Client: A tryptophan sits on a helix at the site I want to bind, among aromatic and charged neighbours. The target is a TipAS antibiotic-recognition domain-containing protein from Verrucomicrobiae.

Its sequence is: MALFTNYDEWRSSITGVCRLELTRSYCEERRKALADESDPATGDFVRAYGPAYRDTVVSWFRQAGEEAVK

My starting nanobody is: QVQLVESGGGLVRTGGSLRLSCAASGSIFIILTAKWYRQAPGLQREWIATIIDNGPTDYASSVEGRFTGSRENEETVYLYLNNLEPEDTAVYYCEVSHFFLRESYWGQGTQVTVSS

This is the structural model for those sequences.
């Protein structure tokens, strides 16, 4: 899969294409999990796309969580 | 709601080939990983392959060189079974993880039967 190149593209894919709600709790849970090197799903993500992109997505979840109304 | 469907099993003779598929349906889904397992009657479930988006495909030694995993698109992966032997007879399962969710999803399995 081609990687998202910016926050708006990434956010649109989550909310529009995948129809997921970016609630504060969801964003916090995903941010923490993706930052956790011992999480097996994070290991798979890093194997797929590298640690730099993982860090970028962590920052996008942080931003989305700060913007969340819920 | 995500629904995961394995398909492509069947009856083949020793030396034959099958293509198994694992497809997410019912909602838009982006597969991060697909893991293939199999379980023969009376045995424990055995991991056989891991397909990671954009990453390497890993195989158990029992199937390496004979089975090939590939990703068709964001919602579908394949497992090509070649040079099948009677010992490959089992129900084959796919476990997929979503690109954006931590959860994984399983199908109900597809039967592969290899006759001599």
């Amino acid at each position: 899969m081609a990687l998202f190149t910016n926050y708006d593209e990434w956010r649109s894919s989550i909310t529009g294409v995948c129809r997921l709600e970016l609630t504060r709790s969801y964003c916090e849970e995903r941010r923490k999990a993706l930052a956790d090197e011992s999480d097996p799903a994070t290991g798979d993500f890093v194997r797929a796309y590298g640690p730099a992109y993982r860090d970028t997505v962590v920052s996008w979840f942080r931003q989305a969580g700060e913007e969340a109304v819920k | 709601q995500v629904q995961l469907v394995e398909s492509g099993g069947g009856l083949v003779r020793t030396g034959g080939s099958l293509r198994l598929s694992c497809a997410a349906s019912g909602s838009i889904f982006i597969i991060l990983t697909a893991k293939w397992y199999r379980q023969a009657p009376g045995l424990q479930r055995e991991w056989i392959a891991t397909i990671i988006d954009n990453g390497p495909t890993d195989y158990a030694s029992s199937v390496e060189g004979r089975f090939t995993g590939s990703r068709e698109n964001e919602e579908t992966v394949y497992l090509y079974l070649n040079n099948l032997e009677p010992e490959d007879t089992a129900v084959y399962y796919c476990e997929v993880s979503h690109f954006f969710l931590r959860e994984s999803y399983w199908g109900q399995g597809t039967q592969v039967t290899v006759s001599s």

Consultant: Every structure and every effect on binding here is computed, not measured. Numbering runs sequentially along each chain, without an antibody scheme.

Client: Does the F100H candidate, in CDR3, retain less affinity than the start?

Consultant: Yes, it is predicted to retain less. The binder's Phe100 nestles against target Phe4, Trp10, Ile14 and Cys18. Histidine yields no reliable pose, perhaps being too polar for this greasy pocket.

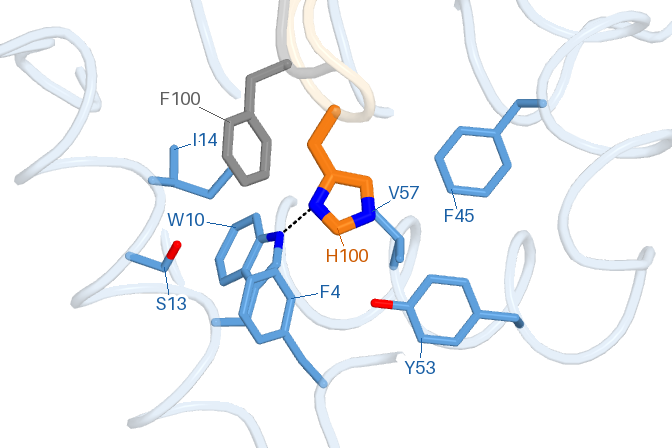
F100H, with the old side chain gray, the new one orange, and target residues including Phe4, Trp10 and Ile14 blue. Dashes in these pictures mark polar contacts in a single prediction; the text follows the consensus of the predictions, so the two can differ.

Client: Is I52S, in CDR2, stronger or weaker than the running best?

Consultant: Weaker, by prediction. Ile52 lies against target Asp44, Arg47 and Ala48. With serine the docking is uncertain; it may be too small to cover that helix face.

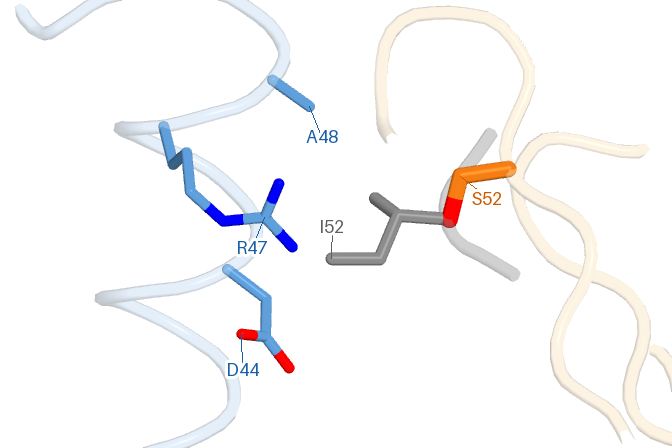
I52S beside target Asp44, Arg47 and Ala48.

Client: Should I prioritize I30Y, G55Y, F100M and R102P together?

Consultant: No particular reason; predicted binding is about unchanged. Met100 occupies the hydrophobic pocket, while Pro102 trades a salt bridge with target Asp39 for contact with Tyr26 and Arg30. In CDR1, Tyr30 keeps target Met1 but loses Cys18. Tyr55 leans on target Arg47, which parts from binder Ile52 and Asp58. Gains and losses may cancel.

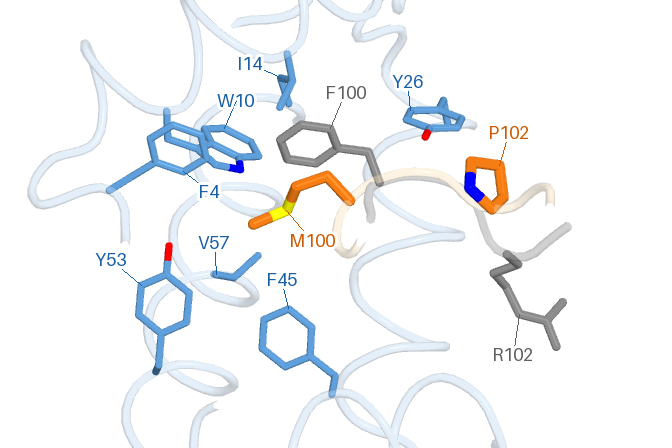
F100M and R102P near target Phe4, Trp10, Ile14 and Tyr26.

Client: Predict the consequence of T33S, D53S, N54R and F100P for target engagement.

Consultant: Probably weaker engagement, with no dependable pose. Originally Thr33 grazes target Asp44, Asp53 hydrogen-bonds to target Tyr49 and Met1's backbone, and Asn54 touches that same tyrosine. Phe100's ring also goes, so I cannot blame a single replacement.

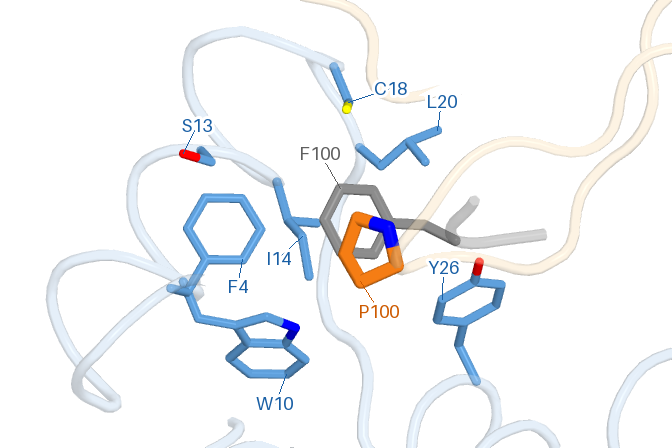
F100P amid target Phe4, Trp10, Ile14 and Cys18.

Client: Should L101D, in CDR3, go into affinity maturation?

Consultant: Optional; modelled binding seems unaffected. Leu101 rests on target Leu20, whereas aspartate only brushes Arg30. That hydrophobic contact appears dispensable, and the start remains the running best.

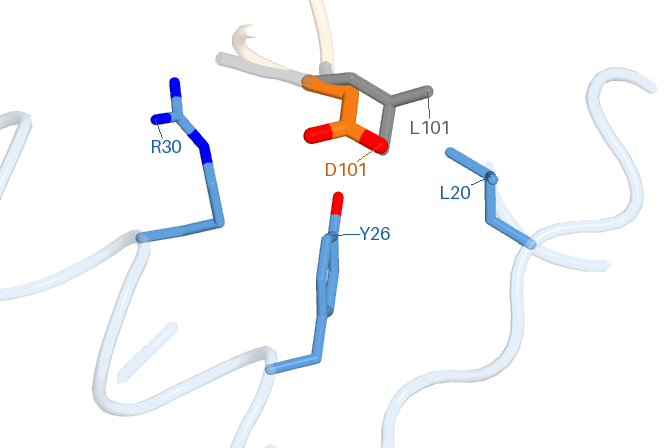
L101D near target Leu20, Tyr26 and Arg30.

Client: Does a candidate with D53N, P56R, D58N and L101F retain less affinity?

Consultant: Yes, far less is predicted, and its placement is unresolved. Binder Pro56 touches target Arg47, and Asp58 forms a salt bridge with it. Removing that acid while adding arginine could create repulsion, but the binder's contacts through Asp53 and Leu101 are also at stake.

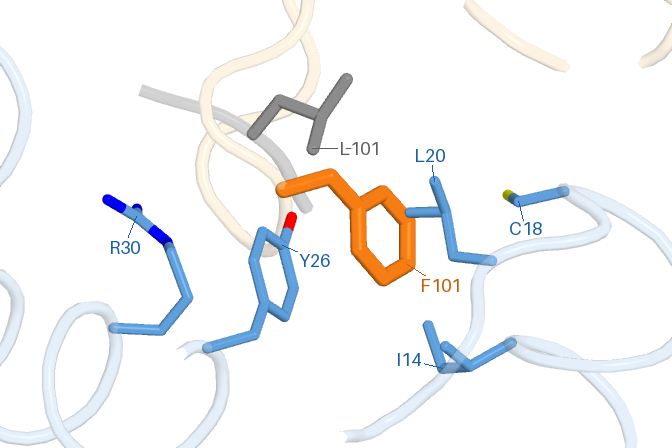
L101F among target Cys18, Leu20 and Tyr26.

Client: Which describes P56K alone, a stronger binder or a weaker one?

Consultant: A weaker one, computationally. Proline's contact with target Arg47 gives way to an uncertain pose. Positive charge may be unwelcome there, or CDR2 may need proline's rigidity.

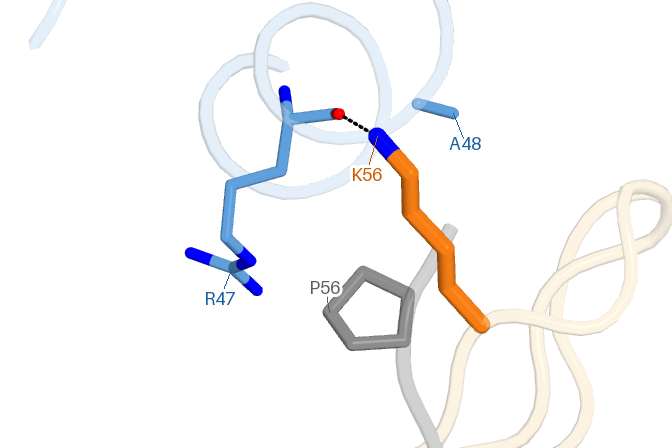
P56K beside target Arg47 and Ala48.

Client: Should I prioritize the combination of K35R, H98E, L101D and R102G?

Consultant: Yes; predicted binding rises, making this the running best. In CDR1, Arg35 forms a salt bridge with target Asp44, where lysine has no steady partner. Glu98 loses histidine's faint touch on target Cys18, and Asp101 exchanges Leu20 for a backbone hydrogen bond with target Arg30. Gly102 gives up the bridge to target Asp39 but removes a positive charge near Arg30. Better charge matching may explain the gain, though no replacement earns individual credit.

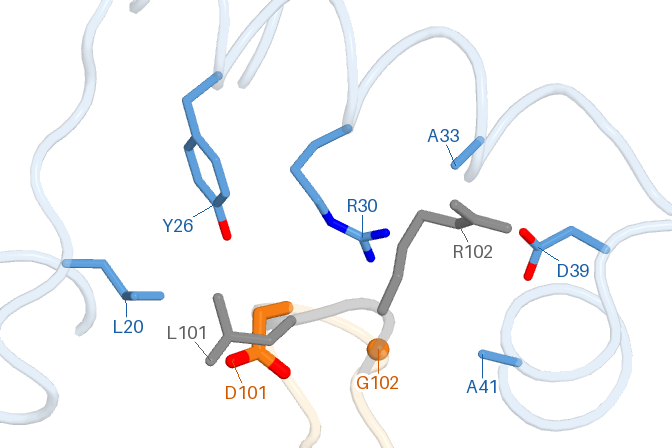
R102G and L101D near target Leu20, Arg30 and Asp39.

Client: What would S97T, in CDR3, do to engagement?

Consultant: Probably strengthen it, so the running best takes it on. Ser97 has no steady contact, and threonine only skims target Ala41 and Asp44. Such light contacts hardly explain the predicted gain.

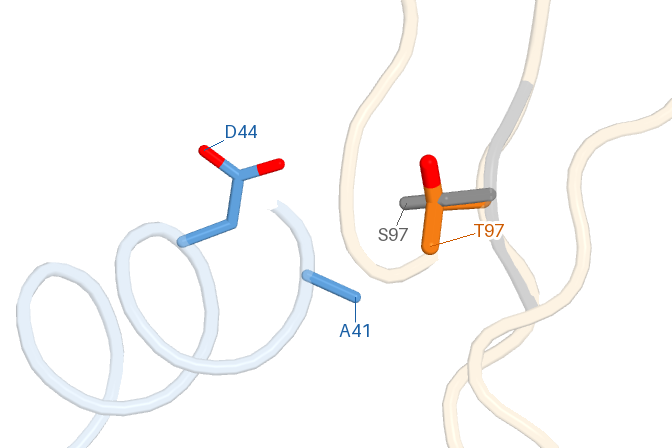
S97T beside target Ala41 and Asp44.

Client: Does L32M, in CDR1, belong in the maturation round?

Consultant: Yes; it seems to boost predicted binding greatly, and is carried forward. Like leucine, methionine lies against target Asp44, Phe45 and Tyr49. Elsewhere, binder Val2 and Ile28 gain contacts with target Arg19, while Thr33 loses its hydrogen bond to target Asp44. The flexible side chain may let the nanobody settle differently.

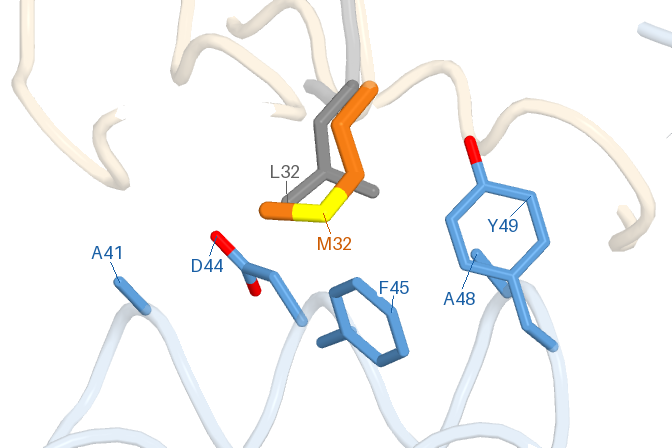
L32M against target Asp44, Phe45 and Tyr49.

Client: Does the D101L reversion retain less affinity than the running best?

Consultant: Yes, far less, by prediction. Asp101 now forms a salt bridge with target Arg19. Leucine touches target Cys18, Leu20 and Tyr26, but that bridge disappears, and binder Val2 and Ile28 release Arg19. Given the earlier neutral exchange, aspartate's value seems to depend on the surrounding interface.

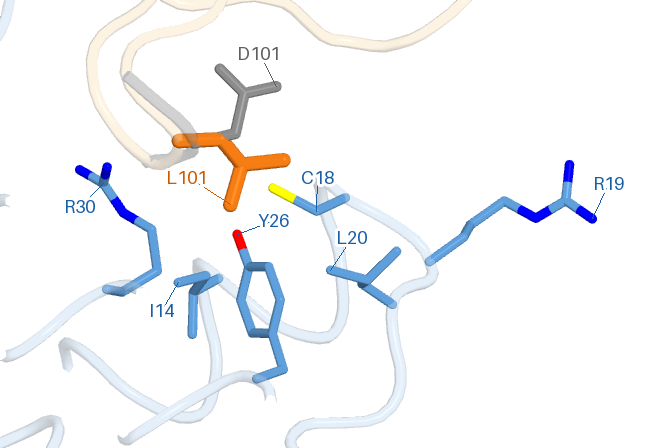
D101L among target Cys18, Arg19, Leu20 and Tyr26.

Client: Is F29V, in CDR1, a stronger or weaker binder?

Consultant: Weaker in the model. Phe29 only grazes target Arg19, and valine has no steady contact. Binder Val2 and Ile28 again lose Arg19, so the ring may support the loop's shape.

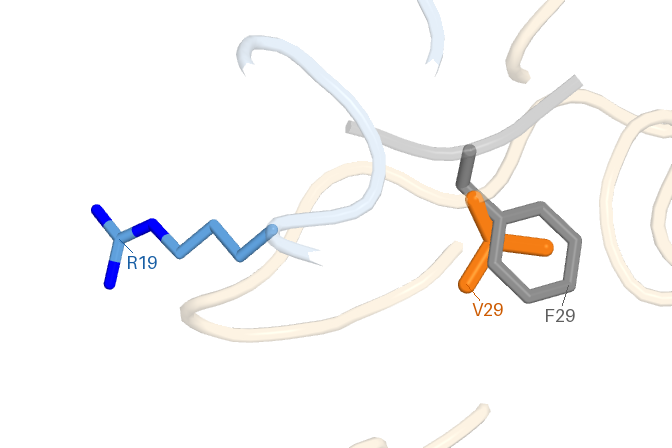
F29V near target Arg19.

Client: Should F99D, in CDR3, be high on my list?

Consultant: No, deprioritize it; predicted binding falls sharply. Phe99 sits among target Met1, Phe4, Phe45, Tyr49 and Tyr53. Aspartate gives no trustworthy pose, and burying a charge there would presumably be costly.

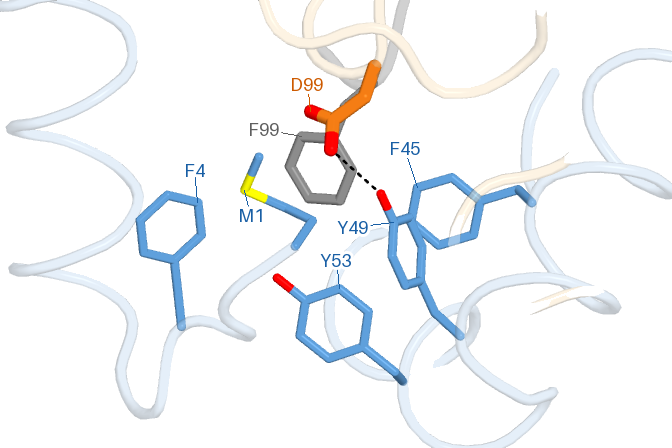
F99D amid target Phe4, Phe45, Tyr49 and Tyr53.

Client: And what do you predict for F99S?

Consultant: Much weaker engagement is expected, again without a settled pose. Serine is uncharged, so losing the ring from that aromatic cluster looks like the shared problem.

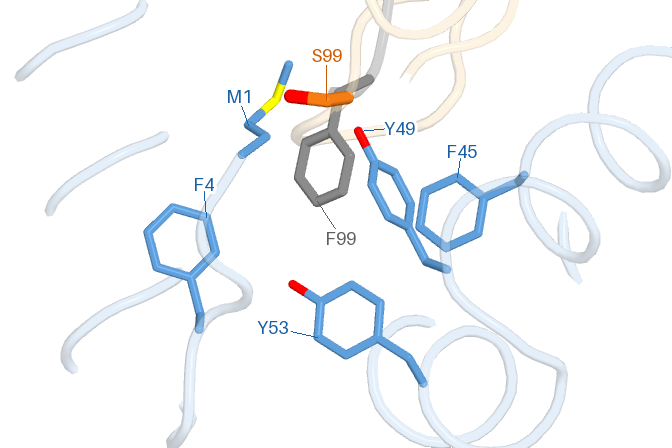
F99S amid target Phe4, Phe45, Tyr49 and Tyr53.

Client: Should I52Y go into maturation?

Consultant: Optional; computed binding seems unaffected, so isoleucine stays. Tyrosine keeps target Arg47 but loses Ala48. Alongside the serine result, this suggests that bulk matters more than exact shape.

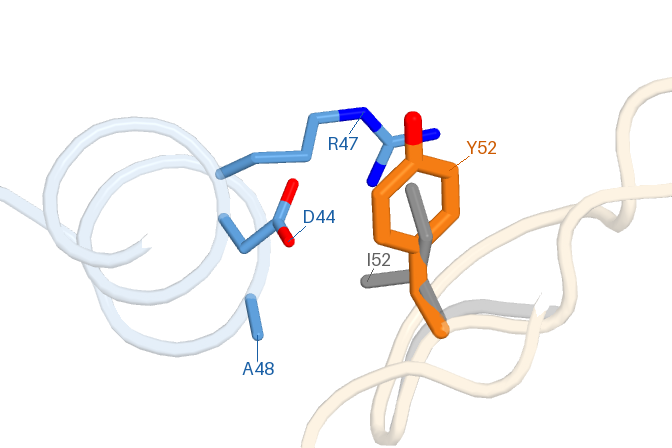
I52Y beside target Asp44, Arg47 and Ala48.

Client: Does Y105W, in CDR3, retain less affinity?

Consultant: Yes, far less in the prediction. Tyr105 hydrogen-bonds to target Arg19; tryptophan lacks the hydroxyl and finds no steady partner. Binder Val2 and Ile28 also lose Arg19, suggesting that these contacts depend on one another.

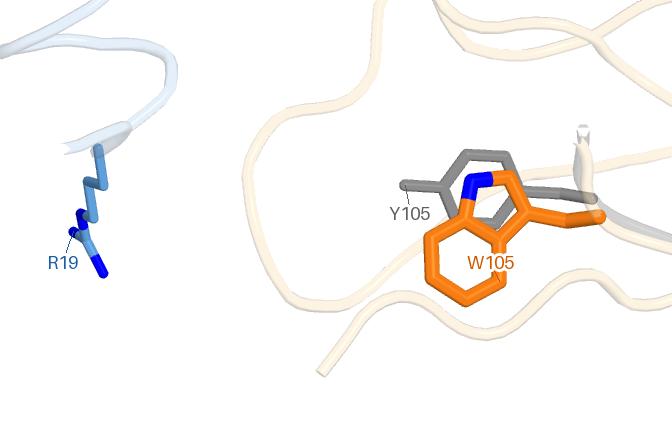
Y105W near target Arg19.

Client: Is F100T stronger or weaker than the running best?

Consultant: Much weaker, as modelled. Phe100 now contacts target Phe4, Ser13, Ile14 and Val17. Threonine keeps the backbone hydrogen bond with target Arg30 but reaches only Ile14 in the pocket, and several Arg19 contacts vanish. It is probably too small.

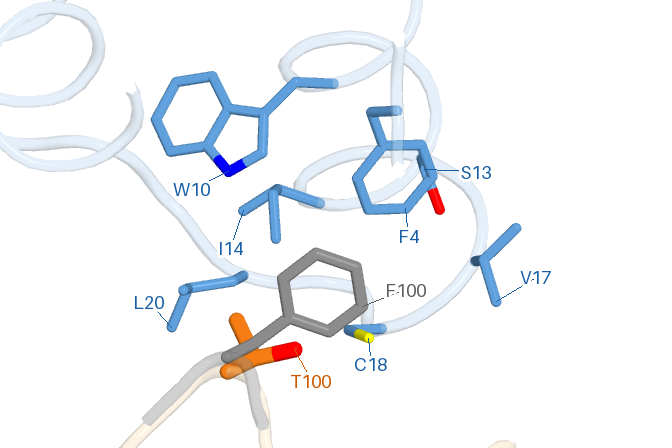
F100T amid target Phe4, Ser13, Ile14 and Val17.

Client: Which candidate is best overall?

Consultant: The one carrying L32M, K35R, S97T, H98E, L101D and R102G. It is predicted to bind far better than the start, with a confidently modelled interface.

Its sequence is: QVQLVESGGGLVRTGGSLRLSCAASGSIFIIMTARWYRQAPGLQREWIATIIDNGPTDYASSVEGRFTGSRENEETVYLYLNNLEPEDTAVYYCEVTEFFDGESYWGQGTQVTVSS

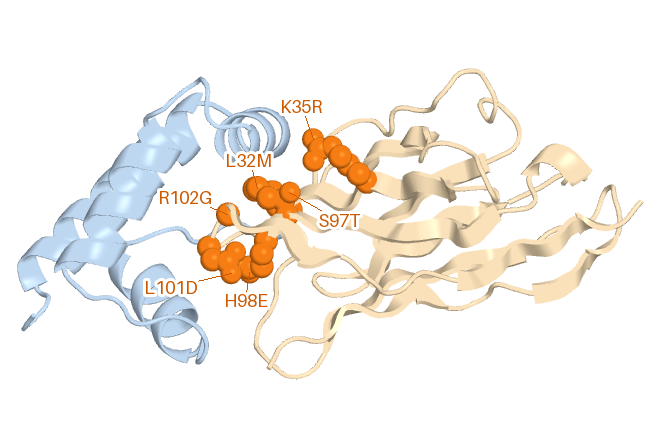
The whole final complex, with the target pale blue, the binder pale orange, and side chains that differ from the start as orange spheres.

Client: So what does this target want from a binder?

Consultant: The predictions favor large hydrophobic side chains in CDR3: Phe99 in the target's aromatic cluster, and Phe100 against target Phe4 and Ile14, where methionine is tolerated in one combination. They also favor methionine at binder position 32, threonine at 97 and bulk at 52, with Phe29 and Pro56 preserved.

Around that core, they favor complementary charges: binder Arg35 facing target Asp44, binder Asp58 facing target Arg47, and binder Glu98 and Asp101 joining Tyr105 around target Arg19. They argue against small or polar residues at 99 and 100, positive charge at 56, and replacements that loosen the network around Arg19.